Mutations in a nanobody designed against a TNase-like protein

The target was a TNase-like domain-containing protein from a Dehalococcoidia bacterium.

Target sequence: METFKVRGIIDGNTLEVSPNWKLEDGTTGDLVQAIGYDAPKTGKRAIAIEQKLSIMLQNKTVHLVKHSGEQNGRLLCEVYFNGSNLADYLKEYREHSNTPMDEPQEQDGF

Starting nanobody sequence: EVQLVESGGGLVQAGGSLGLSCSASGLTVSLSHTGWYRQAPGKQREFVARINRGGSTDYADTVKGRFTISRDNAKNTVYLQMNSLKPEDTAVYYCSSIERGSKKYWGQGTLVTVSS

Modelled complex:
């Protein structure tokens, strides 16, 4: 699978990468939607996960595997960093794992 | 509707400088990741620079140290200052911007020609 440099964290599931990915039908783009977890997209937890991913991934290399096609300009795929699925770095957001909003585990700055 | 309008392109001598602007409407640049991309004839479009919603910046290695991206939130405008220009910088420069949950929006492009 090709390697890509992370150029930005759009939200907890969406990365901007370089160079563009390209599908066999010629479709290209620079947005990737990581599958295997579902990060919050609003509120303080969304800001916190975006900051965490920026520290971890910004300007680093990822591998894209097992893509399930393109949707709305985003390639839906598993994202690997340092040999591990991004979902394994974000276990609290895996599909069958939930963190209650009132749990006092992280600073949210609000 | 979202519009991104680039301006400032033109002809410049090698070693010169040129400033590009990207005026946005229909989205808010302080809530967006906004960047510049360029495409030379016969080449793939390539990343140049980005300013994140939080204000941090990133640059392609080929322009680092020569180009500076900045933002004016009050004017809803993103800038690319290009210094020490080389003929290899000749391209159409595109502004692009994305908010959370949106598609990526593109401007029409502005041509920069750097002559020897």
């Amino acid at each position: 699978m090709e390697t890509f440099k992370v150029r930005g964290i759009i939200d907890g599931n969406t990365l901007e990468v370089s160079p563009n990915w390209k599908l066999e039908d010629g479709t290209t783009g620079d947005l990737v939607q990581a599958i295997g977890y579902d990060a919050p997209k609003t509120g303080k937890r969304a800001i916190a996960i975006e900051q965490k991913l920026s520290i971890m991934l910004q300007n680093k290399t990822v591998h894209l595997v097992k893509h399930s096609g393109e949707q709305n300009g985003r390639l839906l795929c598993e994202v690997y960093f340092n040999g591990s699925n991004l979902a394994d770095y974000l276990k609290e957001y895996r599909e069958h794992s939930n963190t209650p909003m009132d749990e006092p585990q992280e600073q949210d700055g609000f | 509707e979202v519009q991104l309008v680039e301006s400032g392109g033109g002809l410049v001598q090698a070693g010169g400088s040129l400033g590009l602007s990207c005026s946005a409407s229909g989205l808010t640049v302080s809530l967006s990741h906004t960047g510049w991309y360029r495409q030379a004839p016969g080449k793939q479009r390539e990343f140049v620079a980005r300013i994140n919603r939080g204000g941090s910046t990133d640059y392609a290695d080929t322009v680092k140290g020569r180009f500076t991206i900045s933002r004016d939130n009050a004017k809803n405008t993103v800038y690319l200052q290009m210094n020490s220009l080389k003929p290899e910088d000749t391209a159409v420069y595109y502004c692009s911007s994305i908010e959370r949950g949106s598609k990526k929006y593109w401007g029409q492009g502005t041509l920069v020609t750097v002559s020897s």

Every structure and outcome below reflects how a predictive model saw the interface, and none was measured in a laboratory.

Candidate 1 carried G101L and K104L in the binder's CDR3 and was predicted to bind far more weakly than the starting design, which remained the running best. G101 had only grazed target D11, whereas K104 had formed salt bridges with target E16 and D30. The mutant could not be placed reliably on the target. Losing a positive charge beside these acidic residues was a plausible cause, although G101L may have contributed.

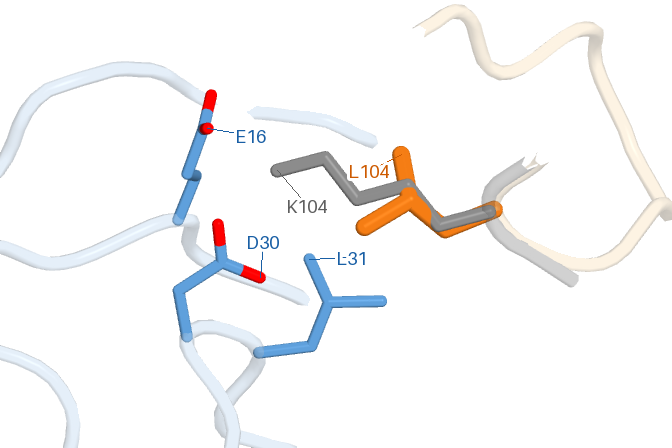
K104L laid onto the earlier pose, with the old side chain in gray, the new one in orange and target E16, D30 and L31 in blue. Only one of the repeated predictions is pictured each time, with dashes for its possible hydrogen bonds; the text goes by what most predictions agree on, which may be fewer bonds.

Candidate 2 combined H33Y in CDR1 with D58S in CDR2, and predicted binding stayed about the same. The tyrosine kept the histidine's hydrogen bond to the backbone of target I9 and its contact with I10, and also rested against I9. The serine retained a hydrogen bond to target N59 but gave up the aspartate's salt bridge with target R7. Binder R100 also reached target K41. Neither mutation was kept.

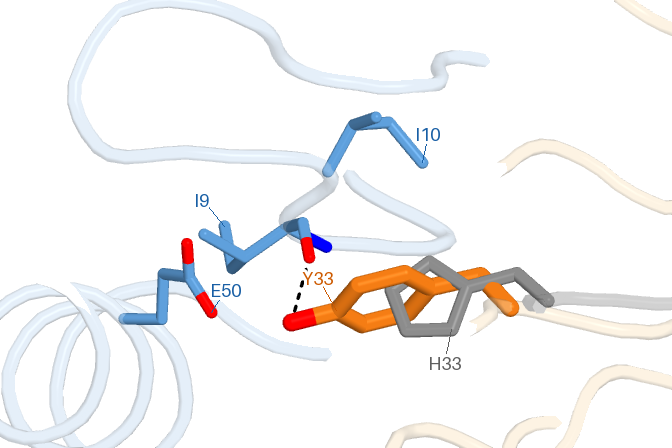
H33Y with target I9, I10 and E50.

In candidate 3, the CDR2 mutations D58Y and Y59D were predicted to be harmless but no improvement, and were not retained. Binder Y58 lay against target Q58 in place of the aspartate's polar links to target R7 and N59. Binder position 59 lost its faint contact with target R7. The salt bridge from D58 again appeared dispensable.

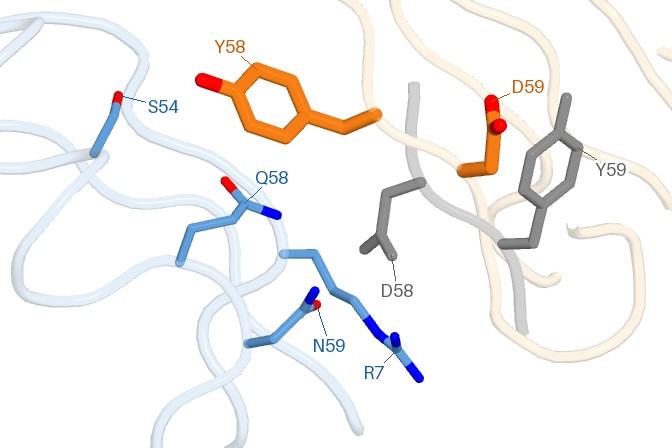
D58Y and Y59D with target R7, S54, Q58 and N59.

Candidate 4, with Y59L in CDR2 and S102V in CDR3, was predicted to bind more weakly and was discarded. Y59 had only brushed target R7, and S102 had hydrogen-bonded to target R74 through its own backbone. No dependable pose emerged for the mutant. Since valine could in principle make the same backbone bond, the old contacts did not explain the decline.

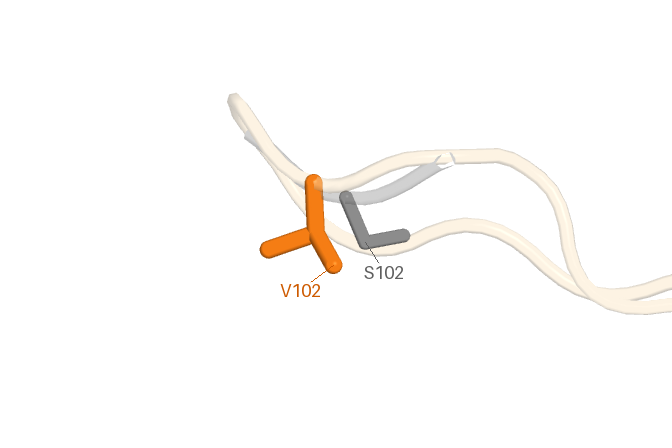
S102V, with no target residue near enough to be drawn.

Candidate 5 altered the same positions with Y59N and S102T, leaving predicted binding essentially unchanged. The asparagine grazed target R7 as the tyrosine had, and T102 preserved the backbone hydrogen bond to target R74. Threonine resembles valine in shape but keeps a hydroxyl, so polarity at binder position 102 may have mattered, though the partner mutation also differed. The starting design remained the running best.

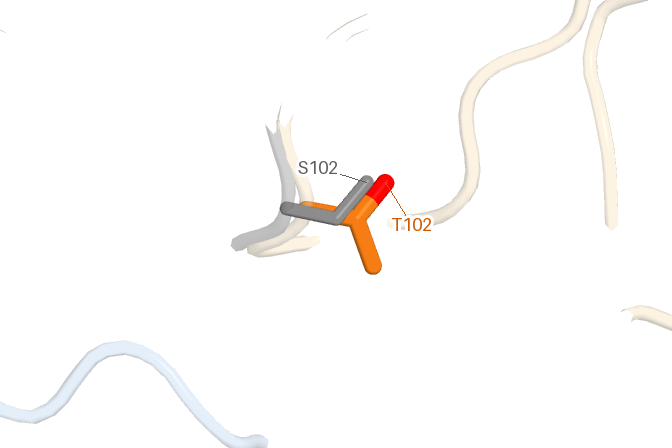
S102T, with no target residue near enough to be drawn.

Y59H and K104Q, paired in candidate 6, were predicted to be harmful and were dropped. The modelled complex was too uncertain to assign new contacts. Y59 had been marginal to the interface, which made K104Q the likelier cause: glutamine can form hydrogen bonds, but lacks the charge that lysine had offered target E16 and D30.

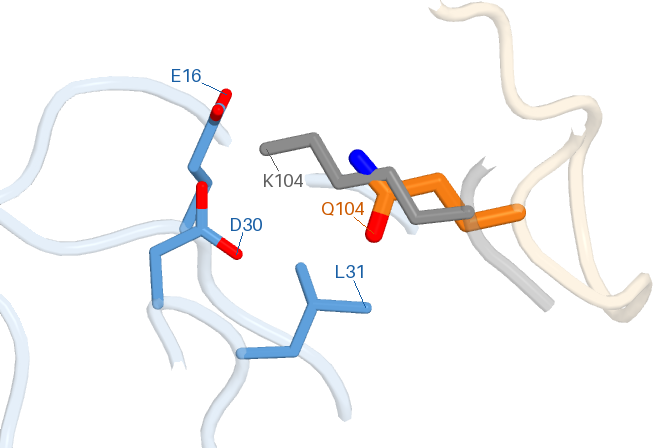
K104Q with target E16, D30 and L31.

Candidate 7 introduced G101R and S102T into CDR3 and was predicted to bind about as tightly as the running best. Where glycine had skimmed target D11, arginine made only glancing contact with D11, K41 and T42, forming no salt bridge. T102 kept the backbone bond to target R74. Binder position 101 evidently had room for a large side chain, but neither mutation was carried forward.

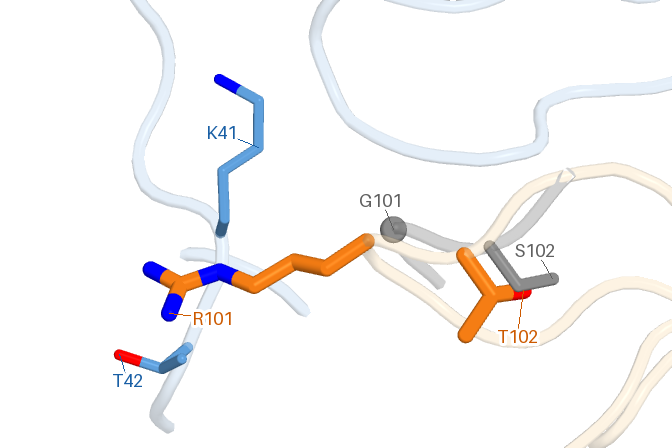
G101R and S102T with target K41 and T42.

For candidate 8, R50Y in CDR2 and S102Y in CDR3, the prediction was weaker binding, and the pair was rejected. R50 had lain against target R7, hydrogen-bonded to its backbone and formed a salt bridge with target E16, while the S102 backbone had bonded to target R74. The mutant had no trustworthy pose. Either the lost charge pairing at binder position 50 or the added bulk at 102 could have been responsible.

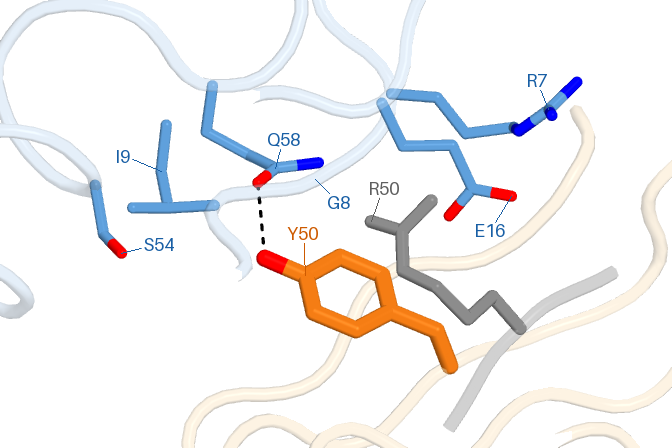
R50Y with target R7, G8, I9, E16, S54 and Q58.

Candidate 9 paired D58P with Y59L, which together were predicted to be neutral and were not kept. Neither new residue held a lasting contact, so the links from these positions to target R7 and N59 vanished at no evident cost. Tolerance of Y59L here suggested that S102V had been the more damaging mutation in candidate 4.

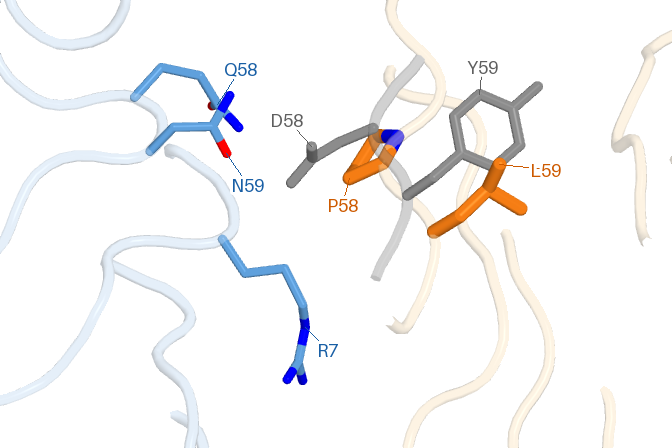
D58P and Y59L with target R7, Q58 and N59.

The CDR3 mutations I98L and R100I made little difference to the predicted binding of candidate 10. Leucine covered the same hydrophobic target residues as isoleucine, I10 and L31. Binder I100 settled against target I10 and D11, replacing the arginine's salt bridge with target E50. The pose shifted, moving the hydrogen bond of binder H33 from the backbone of target I9 to that of I10. Binder R53 lost its bond to the I10 backbone, and binder D58 its salt bridge with target R7. The running best was unchanged.

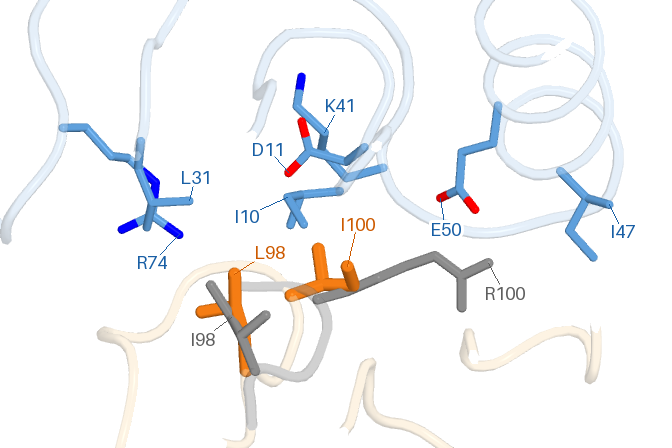
R100I and I98L with target I10, D11, L31, K41, I47, E50 and R74.

Candidate 11, carrying R53F in CDR2 and K104Y in CDR3, was predicted to bind far more weakly and was set aside. R53 had hydrogen-bonded to the backbone of target I10 and paired with target E50, while K104 had paired with target E16 and D30. No reliable placement was found for the mutant. Uncharged aromatic rings probably suited these acidic sites poorly, although the effects of the mutations could not be separated.

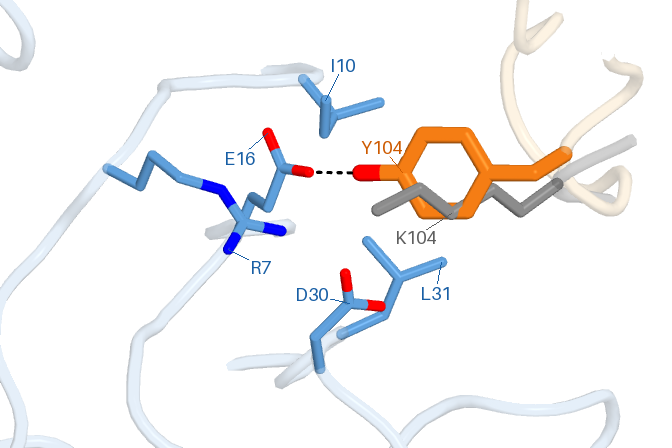
K104Y with target R7, I10, E16, D30 and L31.

D58N and K104R were predicted to be harmless in candidate 12, but brought no gain and were not adopted. Binder N58 kept the hydrogen bond to target N59 without the salt bridge to target R7, and binder D61 picked up a salt bridge with target K5. R104 maintained the lysine's pairing with target E16 and D30. Set beside the leucine, glutamine and tyrosine variants, this suggested that positive charge was the important property at position 104.

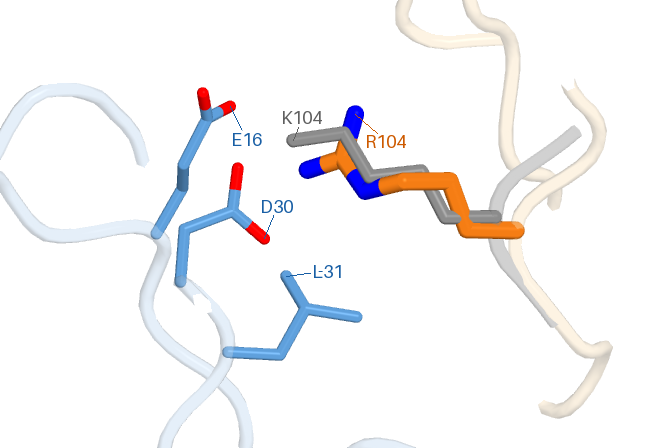
K104R with target E16, D30 and L31.

With D58N and S102D, candidate 13 roughly matched the running best in predicted binding and did not replace it. Binder N58 exchanged the salt bridge with target R7 for a hydrogen bond to its backbone, and still bonded to target N59. D102 retained the backbone hydrogen bond to target R74, but its new negative charge produced no salt bridge there.

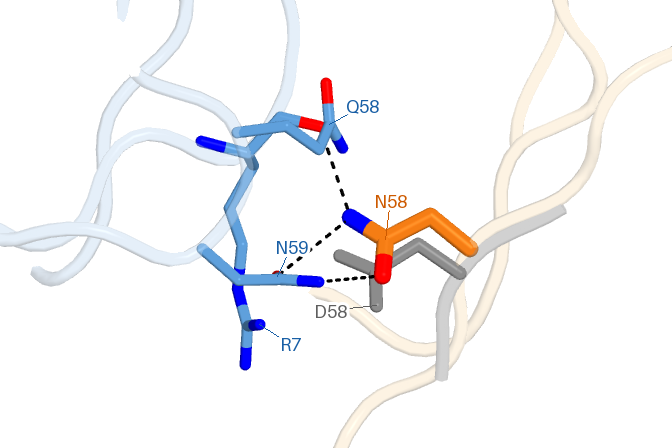
D58N with target R7, Q58 and N59.

Candidate 14 reversed charges with R50D in CDR2 and E99R in CDR3, and was predicted to bind more tightly, becoming the running best. R50 had paired with target E16 while lying against the like-charged target R7. D50 instead formed a salt bridge with R7, at the price of sitting near E16. The pose shifted: binder framework residue Y37 switched its hydrogen bonding from target E16 to R7 and D30, binder R100 met target D11, and binder D58 lost its salt bridge with R7. Binder position 99 only brushed target I10 before and after. The contacts therefore pointed toward R50D, but neither mutation was tested alone.

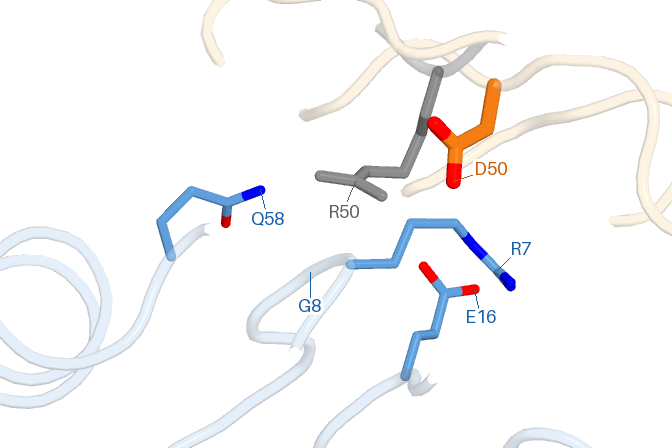
R50D with target R7, G8, E16 and Q58.

Candidate 15 added L27I in CDR1 and D50Y to that design, a combination predicted to be harmful. Binder position 27 had no stable target contact with either side chain. Y50 leaned on target R7 and G8 but could not supply the salt bridge. The pose moved, returning binder Y37 from target R7 and D30 to E16 and breaking the bond between binder R53 and the target I10 backbone. As in candidate 8, aromatic packing seemed a poor substitute for charge pairing. Candidate 14 remained the running best.

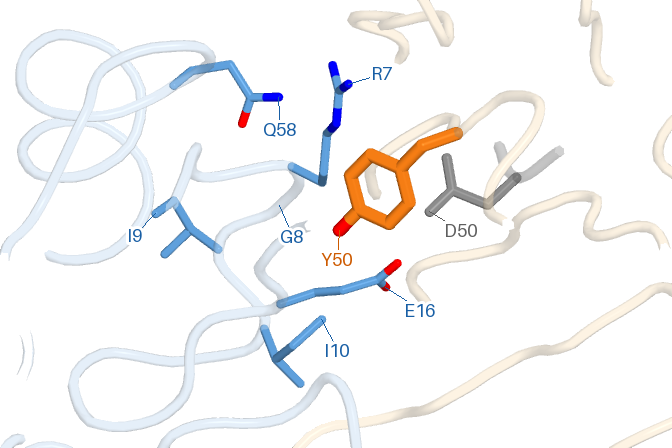
D50Y with target R7, G8, I9, I10, E16 and Q58.

In candidate 16, G54D in CDR2 and G101Y in CDR3 were predicted to be helpful, and both were kept. Binder position 54 made no persistent contact before or after. Y101 preserved the backbone hydrogen bond that glycine made to target D11 in the running best, and added packing against target D11 and K41. Its broad ring plausibly covered surface that glycine left open, although a contribution from G54D could not be excluded.

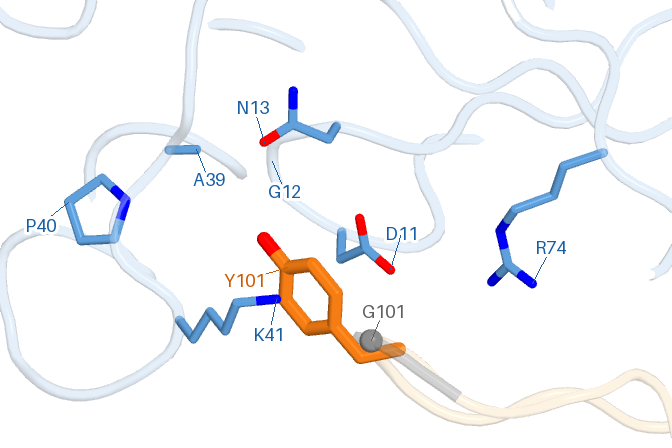
G101Y with target D11, G12, N13, A39, P40, K41 and R74.

Candidate 16 was the best design overall, carrying R50D, G54D, E99R and G101Y. It was predicted to bind far more tightly than the starting nanobody, and its interface was modelled with confidence.

Final nanobody sequence: EVQLVESGGGLVQAGGSLGLSCSASGLTVSLSHTGWYRQAPGKQREFVADINRDGSTDYADTVKGRFTISRDNAKNTVYLQMNSLKPEDTAVYYCSSIRRYSKKYWGQGTLVTVSS

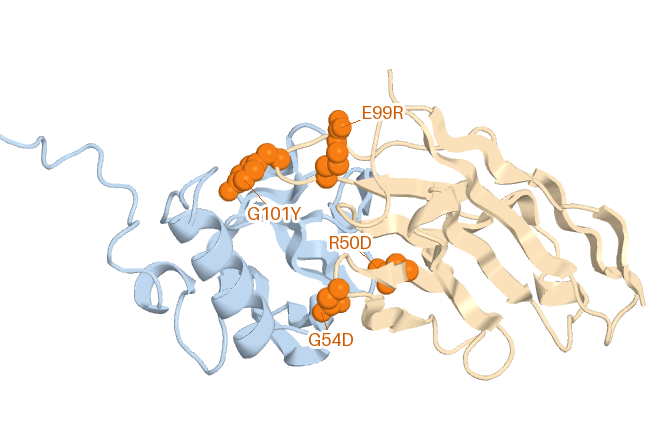
The whole final complex, with the target in pale blue, the binder in pale orange and the side chains that differ from the start as orange spheres.

Overall, the predictions favored matched charges around a small hydrophobic patch, where binder H33 and I98 covered target I10 and I98 also met target L31. Tyrosine at 33 and leucine at 98 were tolerated. The favored charges were lysine or arginine at binder position 104 for target E16 and D30, arginine at 53 for target E50, and aspartate at 50, introduced alongside R99, for target R7. Binder framework residues Y37 and F47 also engaged R7. Tyrosine at 101, introduced alongside D54, was favored against target D11 and K41. Binder positions 58 and 59 were permissive in the starting pose, and R100 appeared replaceable despite its salt bridge. With the caveat that mutations always came in pairs, the predictions argued against an uncharged residue at 104, tyrosine at 50, phenylalanine at 53, and valine or tyrosine in place of a small polar residue at 102.